Researcher: A lone tryptophan sits among charged helical residues at this site on human cytochrome c oxidase assembly factor 8 (COA8). The target is: APERGAERRDTAPSGVSRFCPPRKSCHDWIGPPDKYSNLRPVHFYIPENESPLEQKLRKLRQETQEWNQQFWANQNLTFSKEKEEFIHSRLKTKGLGLRTESGQKATLNAEEMADFYKEFLSKNFQKHMYYNRDWYKRNFAITFFMGKVALERIWNKLKQKQKKRSN

The starting antibody Fv, numbered sequentially along each chain, is: VH: EVQLVESGGGLVQPGRSLRLSCAASGFTFSSYAMNWVRQAPGKGLEWVSYISGSGGSTSYADSVQGRFTISRDNGKNSLYLQMNSLRAEDTALYFCARDTEYGSWSFDYWGQGTMVTVSS VL: QSELTQPRSVSGSPGQSVTISCTGTSSNIGAGYDVHWYQQHPGKAPKLLISDNSNRPSGVPDRFSGSKSGNTASLTISGLQAEDEADYYCQSYESSLDAYVFGTGTDVTVL

How do they meet?

Modeller: All structures and binding effects here are computed and would need checking by experiment. Heavy-chain S31 hydrogen-bonds to that tryptophan, target W67, and to target D134 and R138. Heavy-chain Y102 lies against target L60, K137 and R138, while light-chain D34 forms a salt bridge with target K56.

Researcher: What does heavy-chain S31→N + light-chain E94→D do?

Modeller: It comes out far behind in the prediction. No reliable pose emerges. Asparagine may be too long for the serine's hydrogen-bond network in CDR-H1, though the light-chain mutation, at a position without steady contact, could contribute.

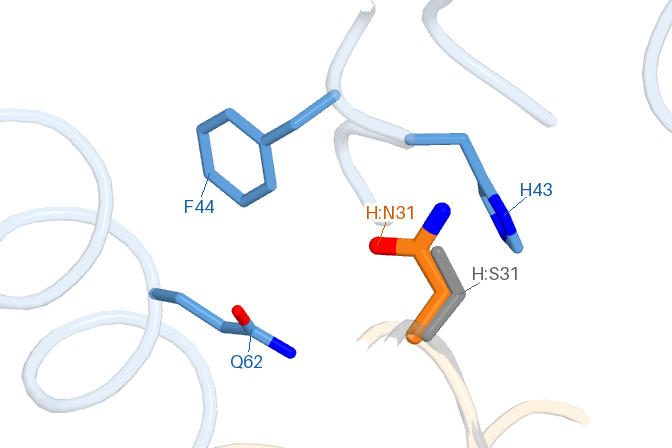
Heavy-chain S31→N near target H43, F44 and Q62, with the old binder overlaid on the new pose, the old side chain gray, the new orange and the target blue. Here and below, any dashes link polar atoms that lie close in one sampled model; the text follows the consensus of the predictions, so the two can differ.

Researcher: And heavy-chain S30→N + light-chain E94→D?

Modeller: This is strongly disfavored by the calculation. Heavy-chain S30 only grazes target W67 and R138, and the variant cannot be placed confidently, so contacts leave the loss unexplained.

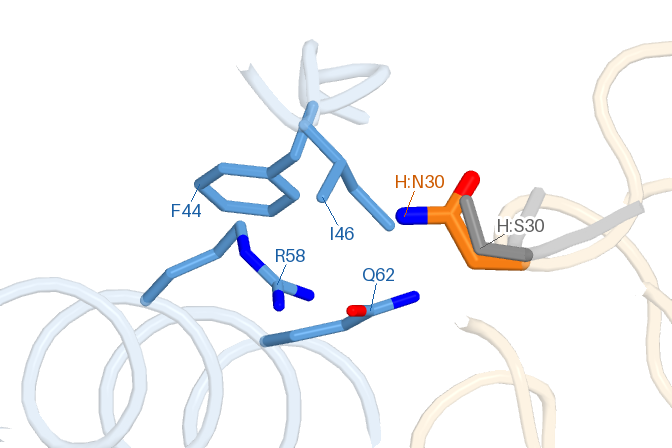
Heavy-chain S30→N near target F44, I46, R58 and Q62, with the old binder overlaid.

Researcher: What about light-chain D52→Y + S54→D + E94→D?

Modeller: That is expected to hurt badly, leaving the starting design as the incumbent. None of these residues holds a steady contact beforehand, and the pose becomes uncertain. Altered bulk and charge in CDR-L2 are one possible cause.

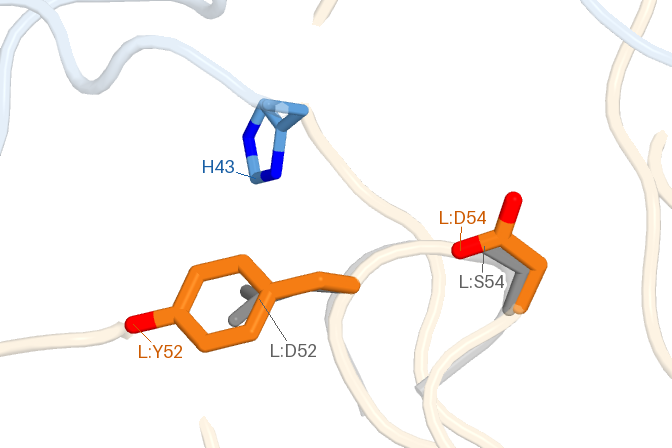
Light-chain D52→Y + S54→D near target H43, with the old binder overlaid.

Researcher: Next is heavy-chain A33→G + G53→S + R98→K + E101→Y + light-chain E94→D.

Modeller: It comes out slightly ahead in the prediction and becomes the incumbent. Heavy-chain G53 merely brushes target Q70, whereas serine adds a hydroxyl and hydrogen-bonds to target R138. Heavy-chain Y101 skims target K137, and the other three lack steady contacts. Light-chain D52 gains a salt bridge to target K56 as light-chain D98 loses one to target K59. No single mutation can take the credit.

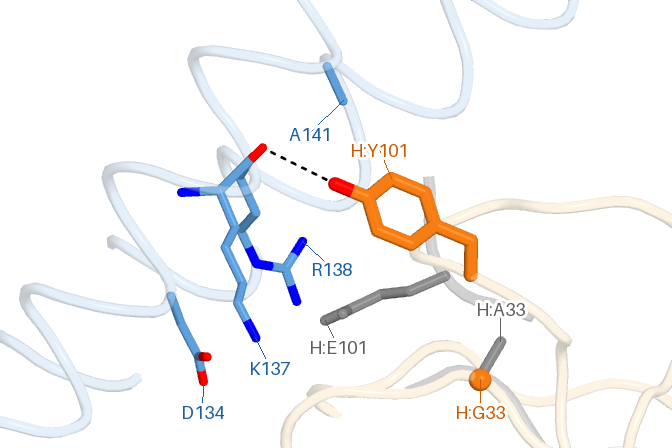
Heavy-chain E101→Y + A33→G near target D134, K137, R138 and A141.

Researcher: How does heavy-chain S53→H + Y101→E compare?

Modeller: It is predicted to weaken binding. Histidine rests against target E63 and W67 but gives up the bond to target R138, and its CDR-H2 neighbours S52, S54 and S57 each lose a contact, suggesting crowding. Heavy-chain residue 101 skims target K137 either way.

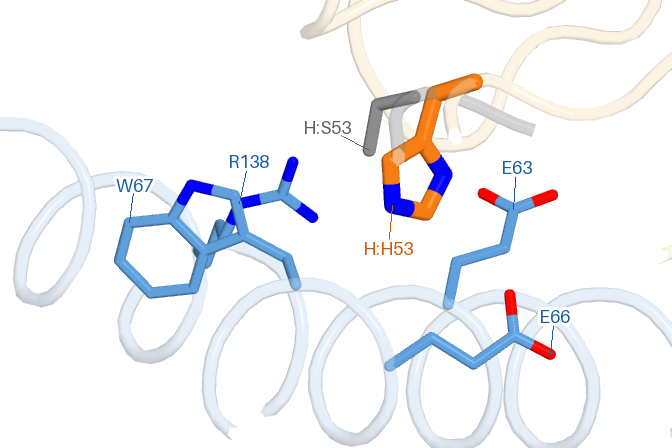
Heavy-chain S53→H among target E63, E66, W67 and R138.

Researcher: And heavy-chain S57→K + Y102→M + light-chain A31→F?

Modeller: The calculation strongly disfavors this step. In the incumbent, these positions respectively hydrogen-bond to target E66, pack against target K137 and graze target P52. The variant has no dependable pose. Losing a hydroxyl, losing a ring or adding bulk could each matter.

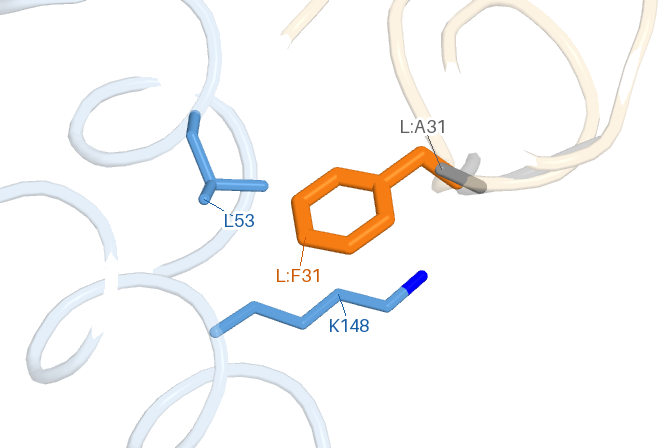
Light-chain A31→F near target L53 and K148, with the old binder overlaid.

Researcher: What happens with heavy-chain S53→W + Y101→E?

Modeller: It falls far behind in the prediction. The serine that bonds to target R138 is gone, and the pose is uncertain. Together with histidine, this suggests little room for rings there, although both steps also carry Y101→E.

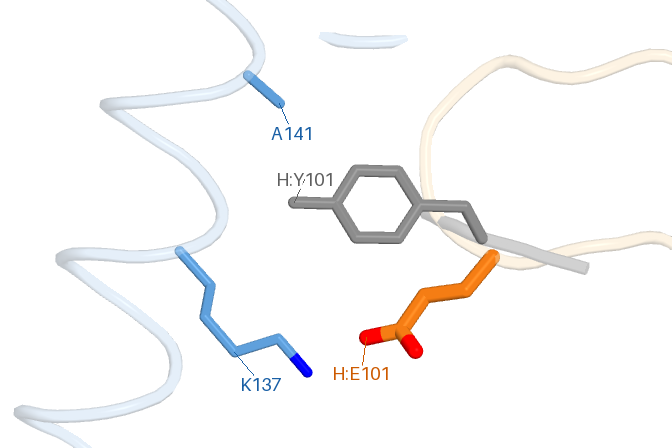
Heavy-chain Y101→E near target K137 and A141.

Researcher: Then heavy-chain S59→E + T100→F + Y101→E + light-chain D98→E?

Modeller: This is predicted to strengthen binding greatly, and all four carry forward. None of the new residues holds a steady contact, so the effect may be indirect, perhaps through loop shape. Heavy-chain Y102 regains target L60, and heavy-chain S31 trades its backbone bond to target R138 for a hydrogen bond to target R133. Since Y101→E is tolerated here, the rings at heavy-chain position 53 look likelier to explain those earlier losses.

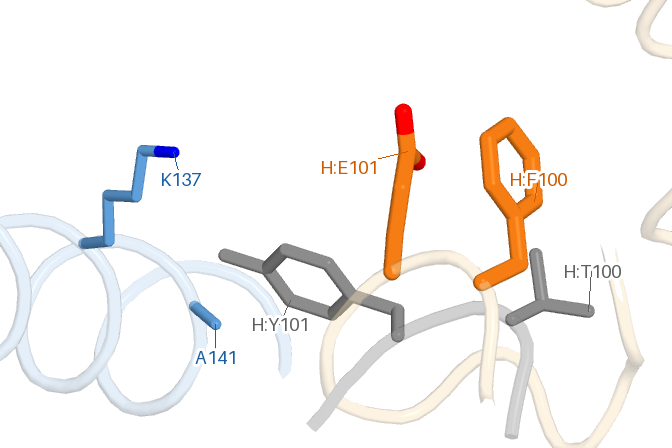
Heavy-chain Y101→E + T100→F near target K137 and A141.

Researcher: What of heavy-chain F100→Y + Y102→F + light-chain G30→E?

Modeller: The prediction is about level, so the incumbent stays. Heavy-chain F102 still packs against target K137 and R138, though not L60, and the other two positions remain without steady contacts. Elsewhere, hydrogen bonds are both gained and lost.

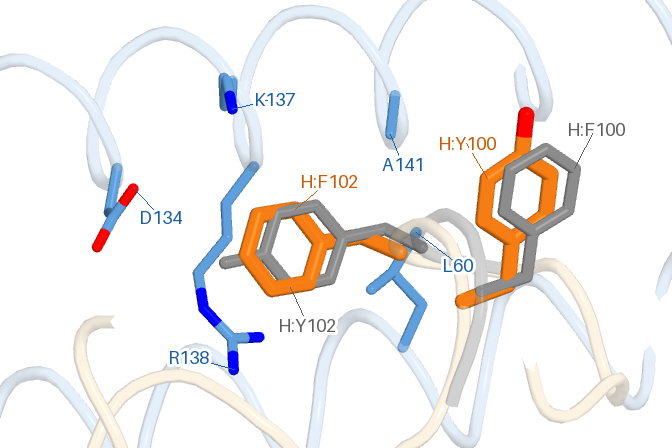
Heavy-chain Y102→F + F100→Y near target L60, D134, K137, R138 and A141.

Researcher: And heavy-chain Y102→Q alone?

Modeller: It is expected to hurt severely. The ring lying against target L60, K137 and R138 disappears, and no convincing pose remains. Lysine and arginine have long hydrocarbon stems and charged tips that suit an aromatic face, which flexible, polar glutamine probably cannot replace.

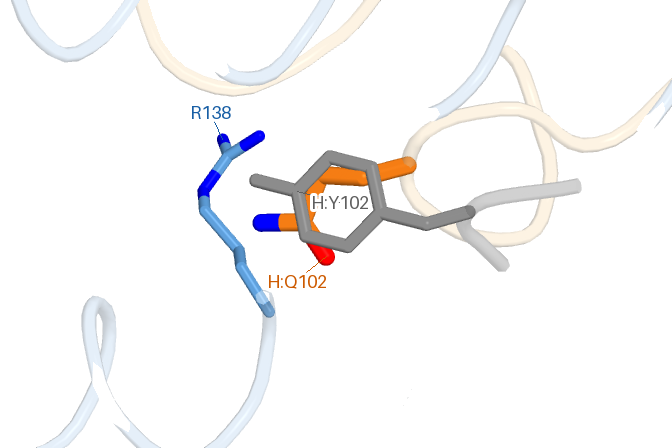
Heavy-chain Y102→Q near target R138, with the old binder overlaid.

Researcher: How about heavy-chain Y102→F + light-chain A99→G?

Modeller: The pair is slightly favored by the calculation and becomes the incumbent. The ring again loses target L60 but keeps K137 and R138, so its hydroxyl seems dispensable. Heavy-chain S31 and N74 regain bonds to target R138 and Q70, while some other contacts lapse. Light-chain residue 99 has no steady contact in either form, and neither mutation is isolated.

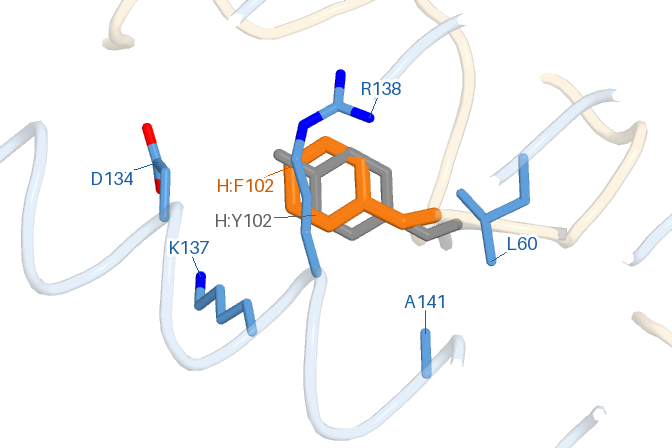
Heavy-chain Y102→F near target L60, D134, K137, R138 and A141.

Researcher: Next, heavy-chain F100→Y + light-chain E98→D?

Modeller: Predicted binding hardly moves, and neither is kept. Both are conservative changes without steady contacts before or after, although light-chain Y93 gains a hydrogen bond to target K59.

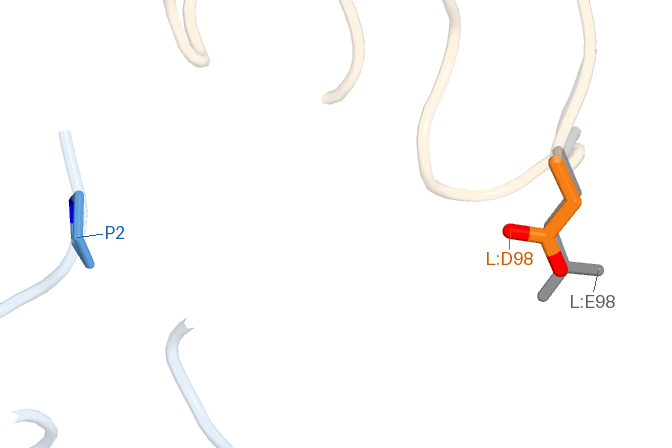
Light-chain E98→D near target P2.

Researcher: What does light-chain Y93→S do?

Modeller: It roughly ties in the prediction, so the incumbent stands. This CDR-L3 tyrosine only brushes target Q55, and serine makes no lasting contact. Heavy-chain S53 gains bonds to target E63, perhaps offsetting the lost salt bridge between light-chain D52 and target K56.

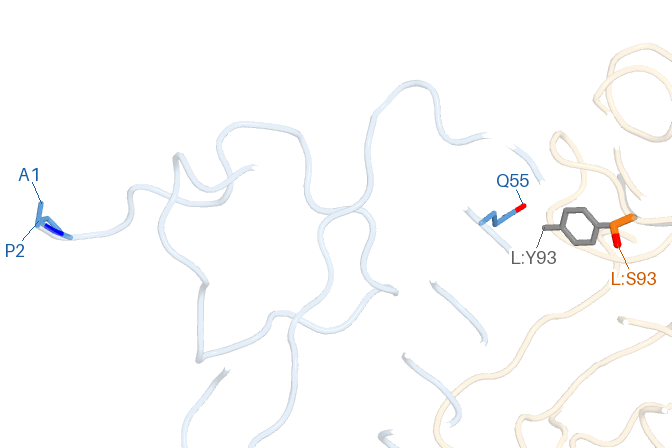
Light-chain Y93→S near target A1, P2 and Q55.

Researcher: And heavy-chain W105→E?

Modeller: It is expected to make little difference and is not kept. Tryptophan in CDR-H3 covers target Q55, K56 and K59, while glutamate packs only against K56. A negative charge near those lysines may compensate, though it forms no modelled salt bridge.

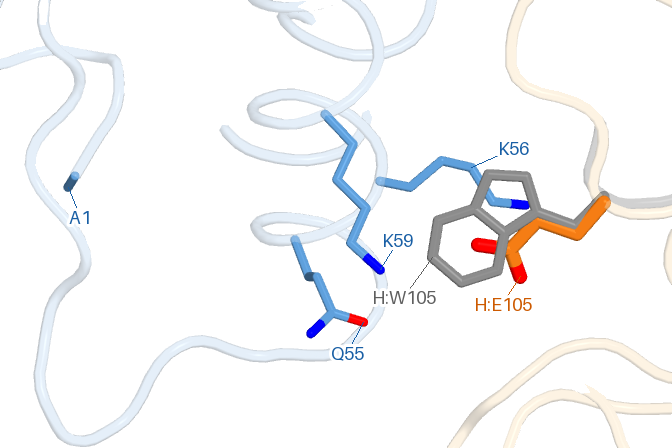
Heavy-chain W105→E near target A1, Q55, K56 and K59.

Researcher: Which design is best overall?

Modeller: The one carrying heavy-chain A33→G + G53→S + S59→E + R98→K + T100→F + Y102→F and light-chain E94→D + D98→E + A99→G. It comes out far ahead of the start in the prediction, with a confidently modelled interface: VH: EVQLVESGGGLVQPGRSLRLSCAASGFTFSSYGMNWVRQAPGKGLEWVSYISSSGGSTEYADSVQGRFTISRDNGKNSLYLQMNSLRAEDTALYFCAKDFEFGSWSFDYWGQGTMVTVSS VL: QSELTQPRSVSGSPGQSVTISCTGTSSNIGAGYDVHWYQQHPGKAPKLLISDNSNRPSGVPDRFSGSKSGNTASLTISGLQAEDEADYYCQSYDSSLEGYVFGTGTDVTVL

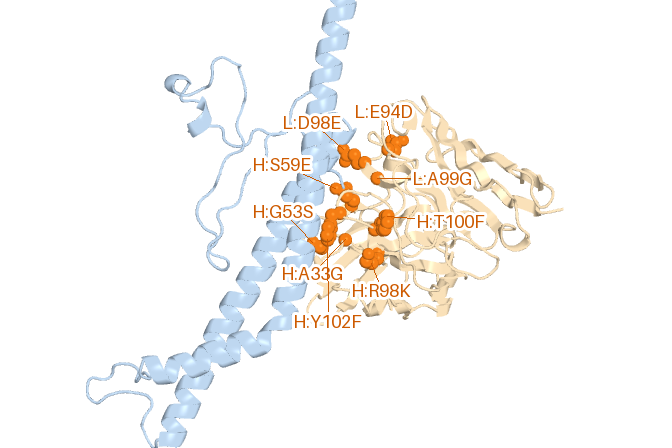
The final complex, with the target pale blue, the binder pale orange and side chains that differ from the start as orange spheres.

Researcher: So what does this target want?

Modeller: The predictions favor an aromatic ring at heavy-chain 102 against target K137 and R138. They also favor small hydrogen-bonding residues on the heavy chain: S31 for target W67 and D134, S53 for target R138, and S54 for target E66 and Q70. In the best model, acidic light-chain D34 and D52 pair with target K56, and light-chain Y33 meets target P52 and Q55. Heavy-chain 105 and light-chain 93 appear more forgiving, while positions without contacts can still matter. Avoid losing the ring at heavy-chain 102 and, less certainly because those mutations come in combinations, placing bulk at heavy-chain 53 or asparagine at heavy-chain 30 or 31.